# Single mutations in a nanobody against a halobacterial Hsp20 protein

The target, an Hsp20/alpha crystallin family protein from Halobacteria, has the sequence: MSANGSAEPASFPFPTQVVYEASAERLRAAVDVAPAAMDDVTVEVGSRRLRFAVDRAGTDGHLGDETTTTDDQTLERTVTPLPPGLEFGADRHAFYNNGVLTVSLETES

The starting binder is a nanobody of 125 residues: QVQLQESGGGLVQAGGSLRLSCTTSGFTFSRNHMSWFRQAPGEEREFVGEIEASGGTTRYADSVKGRFTISRDNAKNTFYLQMNSLKTEDTAVYYCARSLLFGGDDGNEDNYGPWGQGTQVTVSS

Structure prediction before any mutation:
Amino acid sequence: MSANGSAEPASFPFPTQVVYEASAERLRAAVDVAPAAMDDVTVEVGSRRLRFAVDRAGTDGHLGDETTTTDDQTLERTVTPLPPGLEFGADRHAFYNNGVLTVSLETES
Amino acid sequence: QVQLQESGGGLVQAGGSLRLSCTTSGFTFSRNHMSWFRQAPGEEREFVGEIEASGGTTRYADSVKGRFTISRDNAKNTFYLQMNSLKTEDTAVYYCARSLLFGGDDGNEDNYGPWGQGTQVTVSS
Repeated sequence: MSANGSAEPASFPFPTQVVYEASAERLRAAVDVAPAAMDDVTVEVGSRRLRFAVDRAGTDGHLGDETTTTDDQTLERTVTPLPPGLEFGADRHAFYNNGVLTVSLETES
Repeated sequence: QVQLQESGGGLVQAGGSLRLSCTTSGFTFSRNHMSWFRQAPGEEREFVGEIEASGGTTRYADSVKGRFTISRDNAKNTFYLQMNSLKTEDTAVYYCARSLLFGGDDGNEDNYGPWGQGTQVTVSS
């Protein structure tokens, strides 16, 4: 049975800004993850990669006291935002405030 | 309602082993990084180790590397701290927490929470 092809979900539908500030030797990122709550949002930092993951709870209209979150609803974006020769350093900060995830990462050569 | 509960603490002889568990509910455990901290009387809370949501990557404080191992069982919404070769300096209340950023600065308190209630580990000589 064929329908119009189901669109893949947007791979990461959250507005994202990633800026490398060379003079400060820091990478900054901001992601508008609303309406996701803090405990639905995670960040992973590798040596050169920055990965955002947002759990979008599935719609559940059948049980009023049940909230369903599934691995099928995890939305991820990985960026490799650094010029060659740089890696993320040890000074790494993240926080969530009012639907905005903010990340600030030291860089080093 | 998010809940984290540590268990498995107790009294153990130096050189011995102990396994702590942290059982969670109220959030999607398999998508969250998890961490262990500890606090001895009169000291600041100290990072012990952390496990990535995928379960493929762990990291540890230098003071416990080679002796402690973190693992997780996503089917049980539980992660563990296996502590071997225990020393009296490991005596502390151990807490589990959810981590927003895996690999983040241990002193960035905004990165961690919610927290469990803690479980006491006492290592006697």

The site centres on two stretches of the target. One runs from helical Met38 and Asp39 into the strand Val41 to Val45, and the other from the loop residues Ala90 and Asp91 into the strand Arg92 to Tyr96. The binder's third complementarity-determining loop, CDR3, contacts both, while CDR1 also reaches target Asp55 and Thr74. Numbering is sequential along each chain and follows no antibody scheme.

All structures and effects on binding reported here are computed, not measured. Each variant is compared with the parent, the best design at that point.

1. Binder asparagine 108, in CDR3, is mutated to aspartate. The asparagine rests against target His93 and hydrogen-bonds to the backbone of target Ala94. The predicted effect on binding is about nil, and the parent is kept. Asp108 still lies against His93 and now hydrogen-bonds to it instead of Ala94, so one polar contact probably compensates for the other.

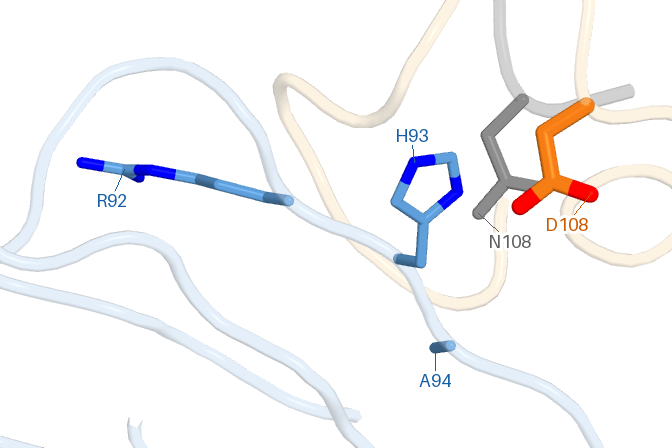
Binder asparagine 108 (gray) to aspartate (orange), with target Arg92, His93 and Ala94 in blue. The close-ups each come from a single predicted structure, whose polar contacts are dashed; the text counts only contacts that most of the models share.

2. Binder leucine 100, in CDR3, is mutated to tyrosine. The leucine sits among target Val41, Ala94, Phe95 and Leu101, and its backbone hydrogen-bonds to that of target Val43. Owing to this mutation, the modelled complex weakens greatly, and leucine stays. The variant cannot be placed reliably on the target. A large ring with a hydroxyl tip probably fits this nonpolar pocket poorly.

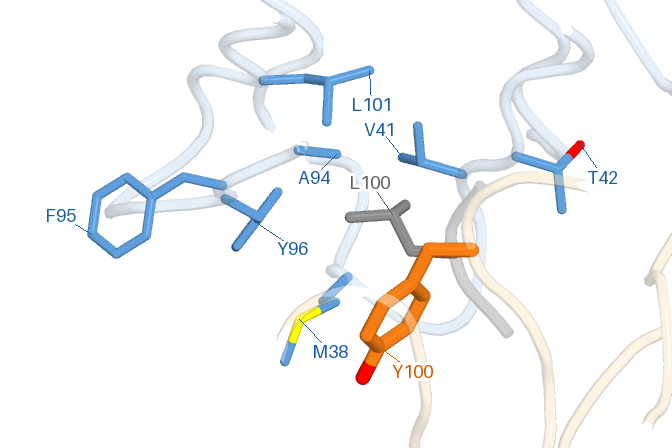
Leucine 100 to tyrosine, with target Val41, Ala94, Phe95 and Leu101.

3. Binder leucine 100, in the same hydrophobic pocket, is mutated to tryptophan. This variant is predicted to be strongly affinity-lowering and is discarded. No dependable binding geometry emerges, but the two fused rings plausibly need more room than the pocket offers.

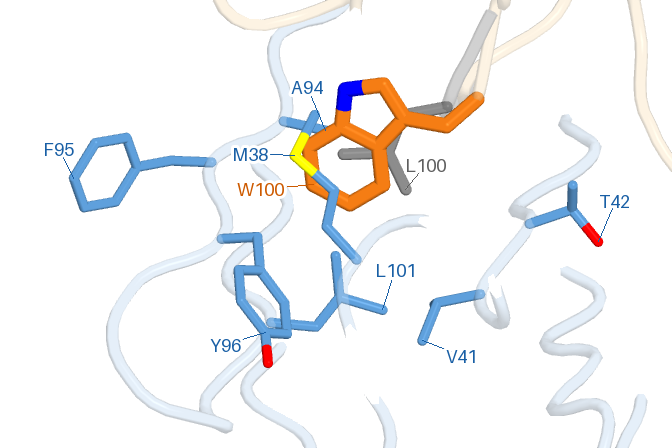
Leucine 100 to tryptophan, with target Val41, Ala94, Phe95 and Leu101.

4. Binder leucine 100 is mutated to phenylalanine, replacing the branched side chain in the pocket with a wholly nonpolar ring. If this mutation is introduced, binding is expected to weaken sharply, so the parent stands. The bound arrangement is again uncertain. Since phenylalanine has no polar group, size or flat shape is the likelier problem shared by the aromatics.

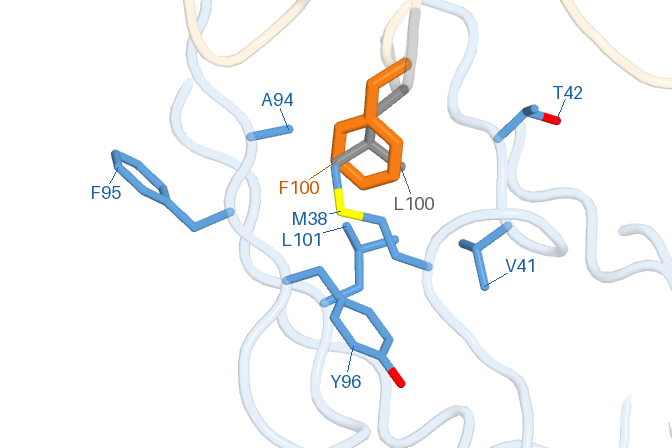
Leucine 100 to phenylalanine, with target Val41, Ala94, Phe95 and Leu101.

5. Binder asparagine 32, a CDR1 residue that only grazes target Asp39 and Thr42, is mutated to tyrosine. The change amounts to a downgrade in predicted binding and is dropped. There is no trustworthy placement from which to read new contacts, so crowding by the larger side chain is only a possibility.

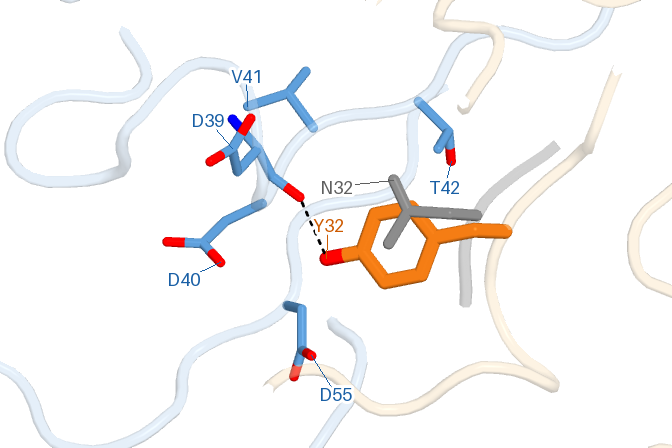
Asparagine 32 to tyrosine, with target Asp39, Val41, Thr42 and Asp55.

6. Binder arginine 31, in CDR1, is mutated to histidine. The arginine lies against target Asp55 and Thr74, forming a salt bridge with the first and a hydrogen bond with the second. The mutation yields a binder predicted to grip more firmly, and it becomes the parent. His31 hydrogen-bonds to both residues and stays against Asp55, although the salt bridge and a bond from binder Thr28 to Asp55 are lost. The compact ring may hold these partners at less cost in flexibility than the long arginine.

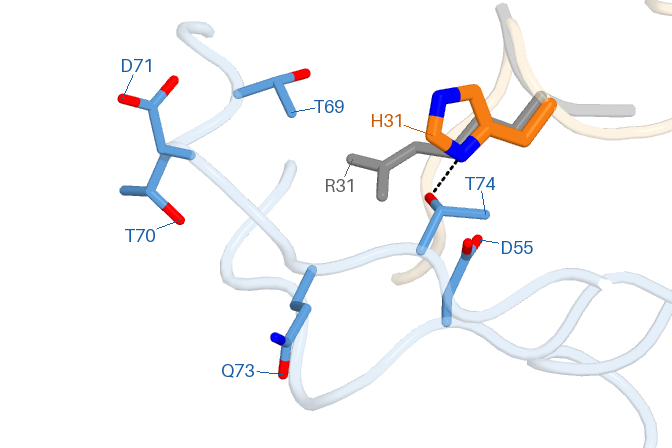
Arginine 31 to histidine, with target Asp55, Gln73 and Thr74.

7. Binder aspartate 105, in CDR3, is mutated to serine. The aspartate lies close to target Asp91, shares a backbone hydrogen bond with target Arg92, and both touches and hydrogen-bonds to target His93. The computed effect on binding is favorable, and the serine is carried forward. Ser105 gives up the bond to His93, keeps the other contacts with Arg92 and His93, and adds hydrogen bonds to Asp91 and the Arg92 backbone. The gain probably comes from replacing repulsion between two carboxylates with a hydroxyl that can donate a bond.

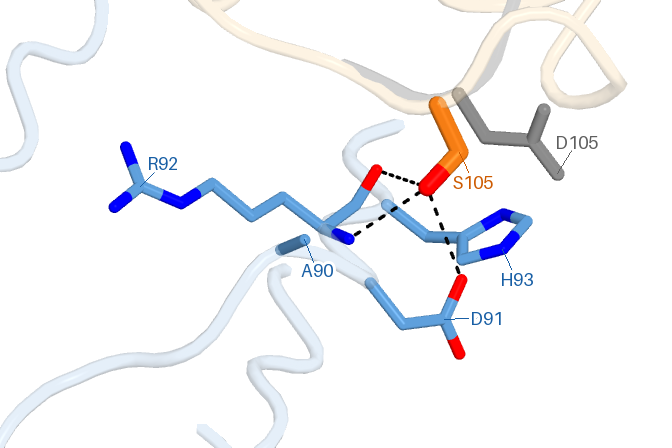
Aspartate 105 to serine, with target Ala90, Asp91, Arg92 and His93.

8. Binder leucine 101, a CDR3 residue in contact with target Val43, Val45, Arg92 and Ala94, is mutated to isoleucine. With this change the modelled complex stays about as stable as before, and leucine is retained. Ile101 keeps all these contacts except Arg92. Binder Asn108 and Asp110 gain hydrogen bonds to target His93, and binder Asn111 gains one to the Arg92 backbone, while Asn108 loses its bond to Ala94. Either isomer appears to cover this nonpolar patch adequately.

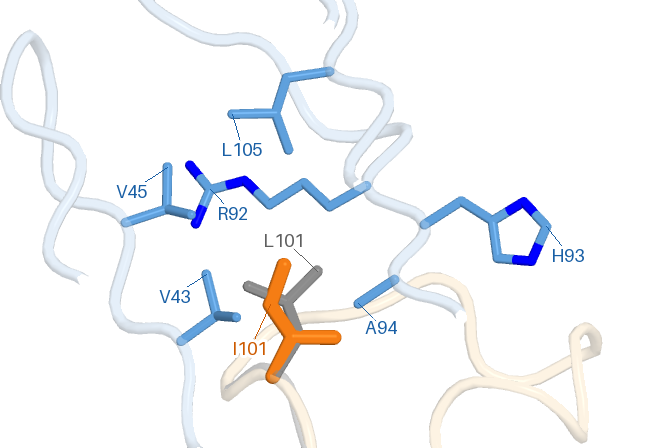
Binder leucine 101 to isoleucine, with target Val43, Val45, Arg92 and Ala94.

9. Binder serine 54, which hydrogen-bonds from CDR2 to target Glu44, is mutated to glycine. The variant is predicted to be affinity-preserving, and the parent is unchanged. Gly54 makes no lasting contact with the target. The lost bond seems to be worth little, as is common where water can take a partner's place.

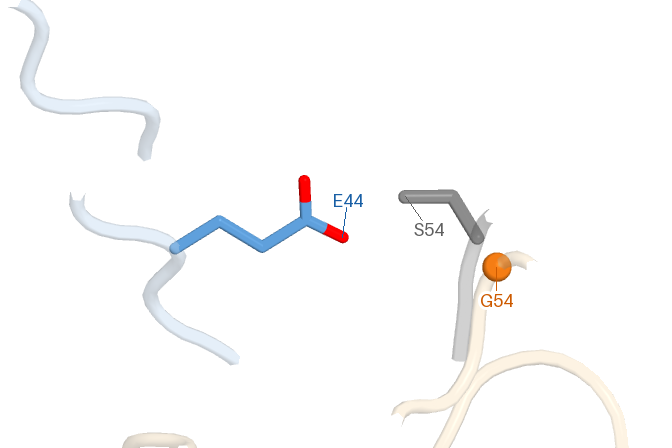
Serine 54 to glycine, with target Glu44.

10. Binder glycine 103, a CDR3 residue in faint contact with target Ala90 and Arg92, is mutated to phenylalanine. If the ring is introduced, predicted binding falls steeply, so glycine stays. The variant has no well-defined position on the target. The loop may need a backbone conformation or a close approach that glycine permits.

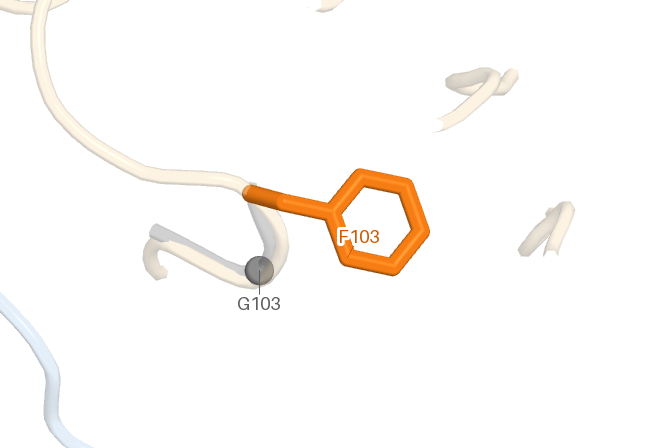
Glycine 103 to phenylalanine, laid onto the parent's pose, with no target residue near enough to draw.

11. Binder arginine 98, at the start of CDR3, is mutated to lysine. The arginine leans on target Met38 and Asp39 and hydrogen-bonds to the target backbone at Met38 and Val41. This counts as an upgrade to predicted binding, and the variant becomes the parent. Lys98 leaves Met38, keeps the Asp39 and Val41 contacts, and bonds to target Thr42. New backbone hydrogen bonds also join binder His31 to Thr42 and binder Asn111 to target Ala94. The smaller cation may let both loops settle closer to the target strands.

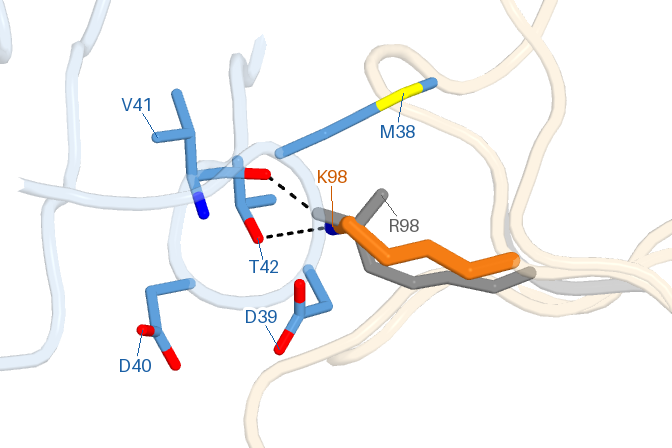
Arginine 98 to lysine, with target Met38, Asp39, Val41 and Thr42.

12. Binder serine 30, in CDR1 and without a persistent target contact, is mutated to isoleucine. The resulting binder is expected to hold the target less firmly than the parent and is set aside. Ile30 makes no steady contact either, so the contacts do not explain the loss.

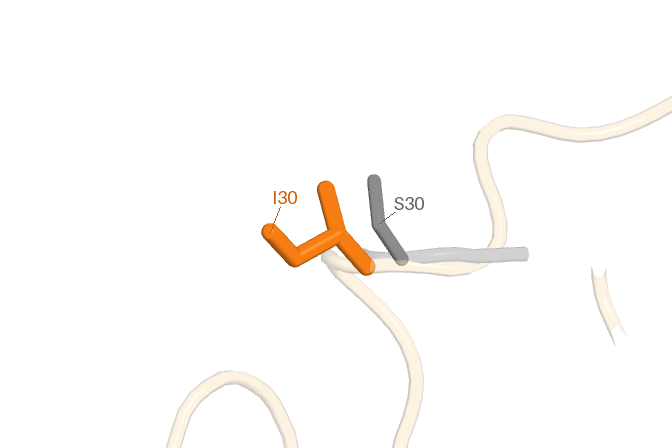
Serine 30 to isoleucine, with no target residue near enough to draw.

13. Binder leucine 101 is again mutated to isoleucine, now in the Lys98 parent, where it touches target Val43, Arg92 and Ala94. The computed effect is essentially null, and leucine remains. Ile101 trades Arg92 for target Val45. Binder Asn32 gains a hydrogen bond to target Thr42 and binder Phe102 a backbone bond to Arg92, while binder Ser105 slips off target His93. The position again seems to accept either aliphatic shape.

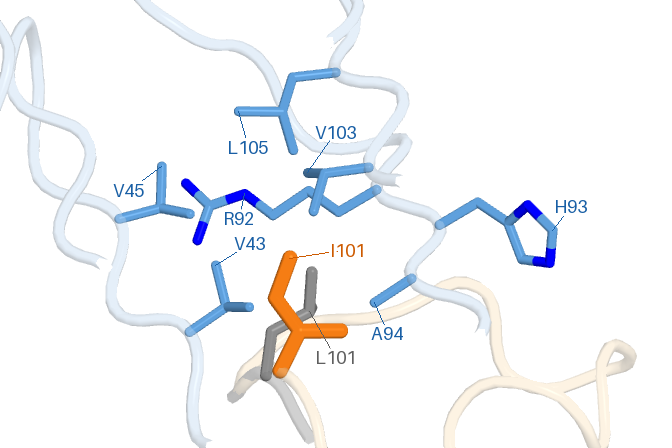
Binder leucine 101 to isoleucine, with target Val43, Val45, Arg92, His93 and Ala94.

14. Binder histidine 33, in CDR1, is mutated to lysine. The histidine rests on target Thr42 and hydrogen-bonds to the backbone of target Val43. Owing to the substitution, the predicted complex becomes far weaker, and histidine is kept. No reliable bound structure results. A flexible, charged chain probably cannot reproduce the ring's combination of packing and a directed bond to the strand.

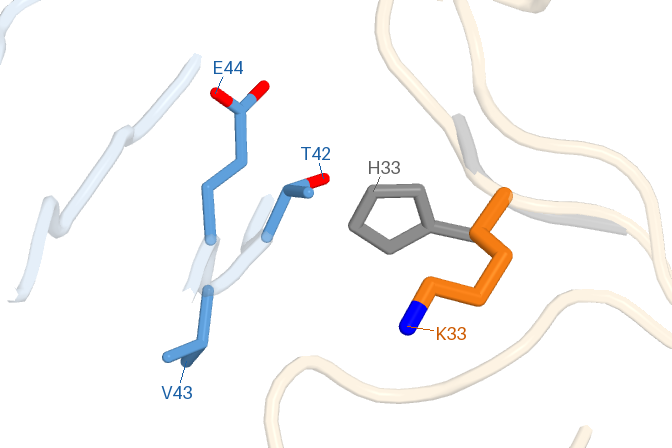
Histidine 33 to lysine, laid onto the parent's pose, with target Thr42, Val43 and Glu44.

15. Binder asparagine 108, still against target His93 and bonded to the backbone of target Ala94, is mutated to serine. The variant is modelled as affinity-preserving and is not adopted. Ser108 only brushes His93, and binder Ser105 no longer rests on that residue. Together with the aspartate variant, this suggests that the bond from Asn108 to Ala94 is dispensable.

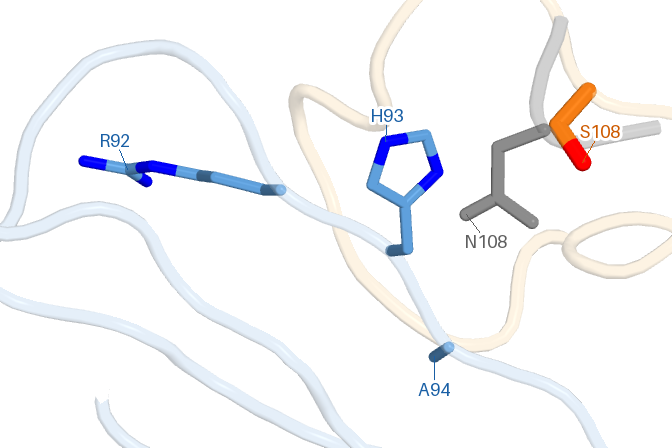
Asparagine 108 to serine, with target Arg92, His93 and Ala94.

16. Binder leucine 100 is mutated to phenylalanine in the current parent, where its pocket comprises target Met38, Val41, Ala94, Phe95 and Leu101. If the mutation is made here, binding is predicted to weaken greatly, and leucine stays. Phe100 keeps the backbone bond to target Val43 but loses Val41 and Phe95. Binder His31 loses bonds to target Thr42 and Asp55, binder Val2 leaves target Asp39, and binder Glu52 nears the like-charged target Glu44. New bonds from binder Ser54 to Glu44 and binder Lys98 to the Asp39 backbone apparently do not compensate. The ring seems to shift the binder as a whole.

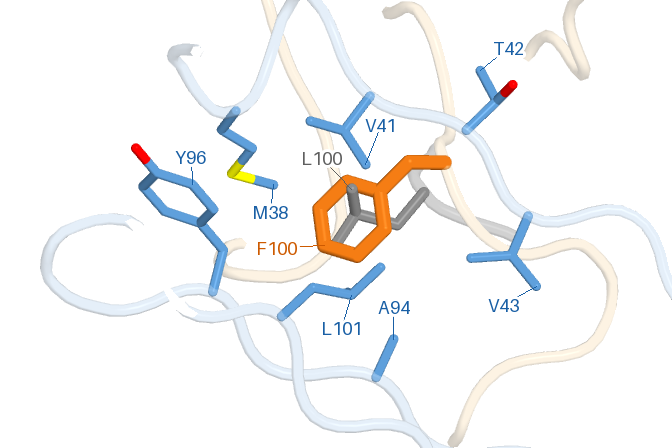
Leucine 100 to phenylalanine, with target Met38, Val41, Val43, Ala94 and Leu101.

17. Binder glycine 103, still just within reach of target Ala90 and Arg92, is mutated to threonine. This is a large downgrade to computed binding, and the parent stands. Thr103 lies against Arg92 and bonds to its backbone, and further contacts link binder Asn32 to target Thr42 and binder Leu101 to target Val45 and His93. However, binder Ser105 loses its backbone pairing with Arg92, and binder His31 no longer rests on target Asp55. As with phenylalanine, a side chain here probably distorts the loop, at a cost that the added contacts cannot repay.

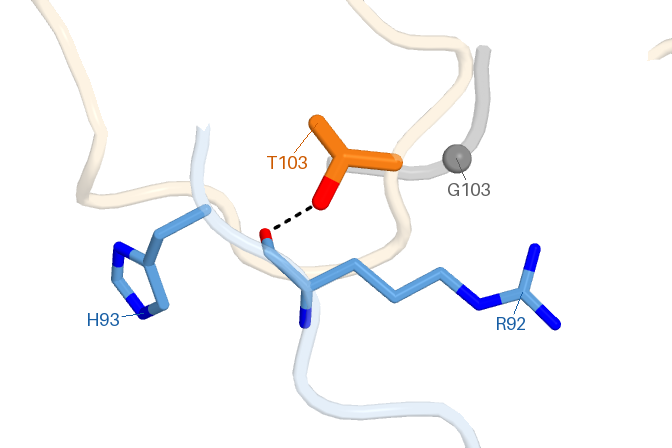
Glycine 103 to threonine, with target Arg92 and His93.

18. Binder serine 105 is mutated to threonine. The serine hydrogen-bonds to target Asp91 and the target backbone at Ala90 and Arg92, and touches target His93. The mutation yields a binder predicted to grip about as firmly as the parent, so serine is kept. Thr105 retains everything but the Ala90 bond, consistent with a small, neutral hydroxyl side chain being the useful feature.

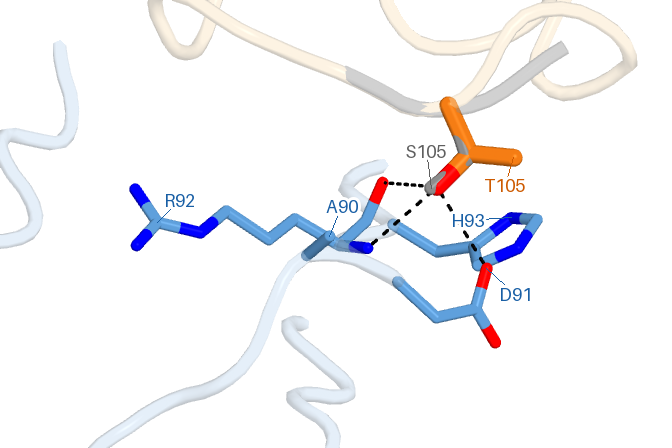
Serine 105 to threonine, with target Ala90, Asp91, Arg92 and His93.

19. Binder leucine 100, seated in its nonpolar pocket and paired with the backbone of target Val43, is mutated to aspartate. The predicted effect is strongly unfavorable, and the variant is discarded. Its position on the target is unresolved. Aspartate would probably leave the pocket underfilled while burying a charge with no partner.

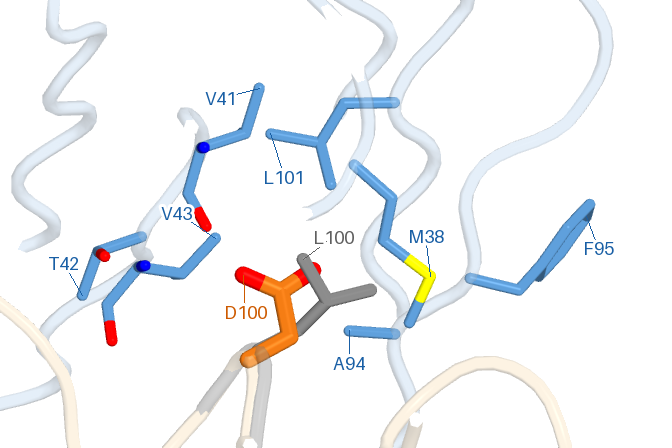
Leucine 100 to aspartate, laid onto the parent's pose, with target Met38, Val41, Ala94, Phe95 and Leu101.

The best design carries arginine 31 to histidine, aspartate 105 to serine and arginine 98 to lysine, and is predicted to bind far better than the starting nanobody. Its sequence is: QVQLQESGGGLVQAGGSLRLSCTTSGFTFSHNHMSWFRQAPGEEREFVGEIEASGGTTRYADSVKGRFTISRDNAKNTFYLQMNSLKTEDTAVYYCAKSLLFGGSDGNEDNYGPWGQGTQVTVSS

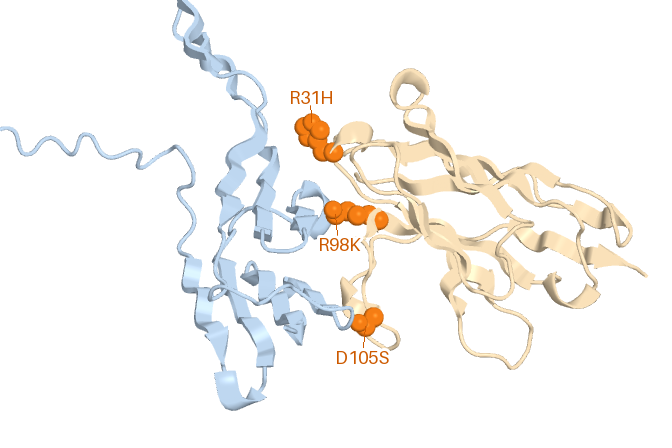
The final complex, with the target in pale blue, the binder in pale orange and the side chains that differ from the start as orange spheres.

The predictions favor a binder that lays CDR3 across the target's Val41 to Val45 and Arg92 to Tyr96 strands, combining backbone hydrogen bonds with aliphatic packing. At the centre, binder position 100 favors leucine, while position 101 accepts leucine or isoleucine. Around this core, the preferred binder residues are histidine at 31 for target Asp55 and Thr74, histidine at 33 for target Thr42 and Val43, lysine at 98 for target Asp39, Val41 and Thr42, and serine or threonine at 105 beside target Asp91. Binder positions 54 and 108 tolerate the small replacements tried.

The predictions argue against aromatic rings or aspartate at binder position 100, replacing Gly103, lysine at 33 and a negative charge at 105, and also against tyrosine at 32 and isoleucine at 30. Overall, they favor side chains of modest size with well-matched polar groups over added bulk.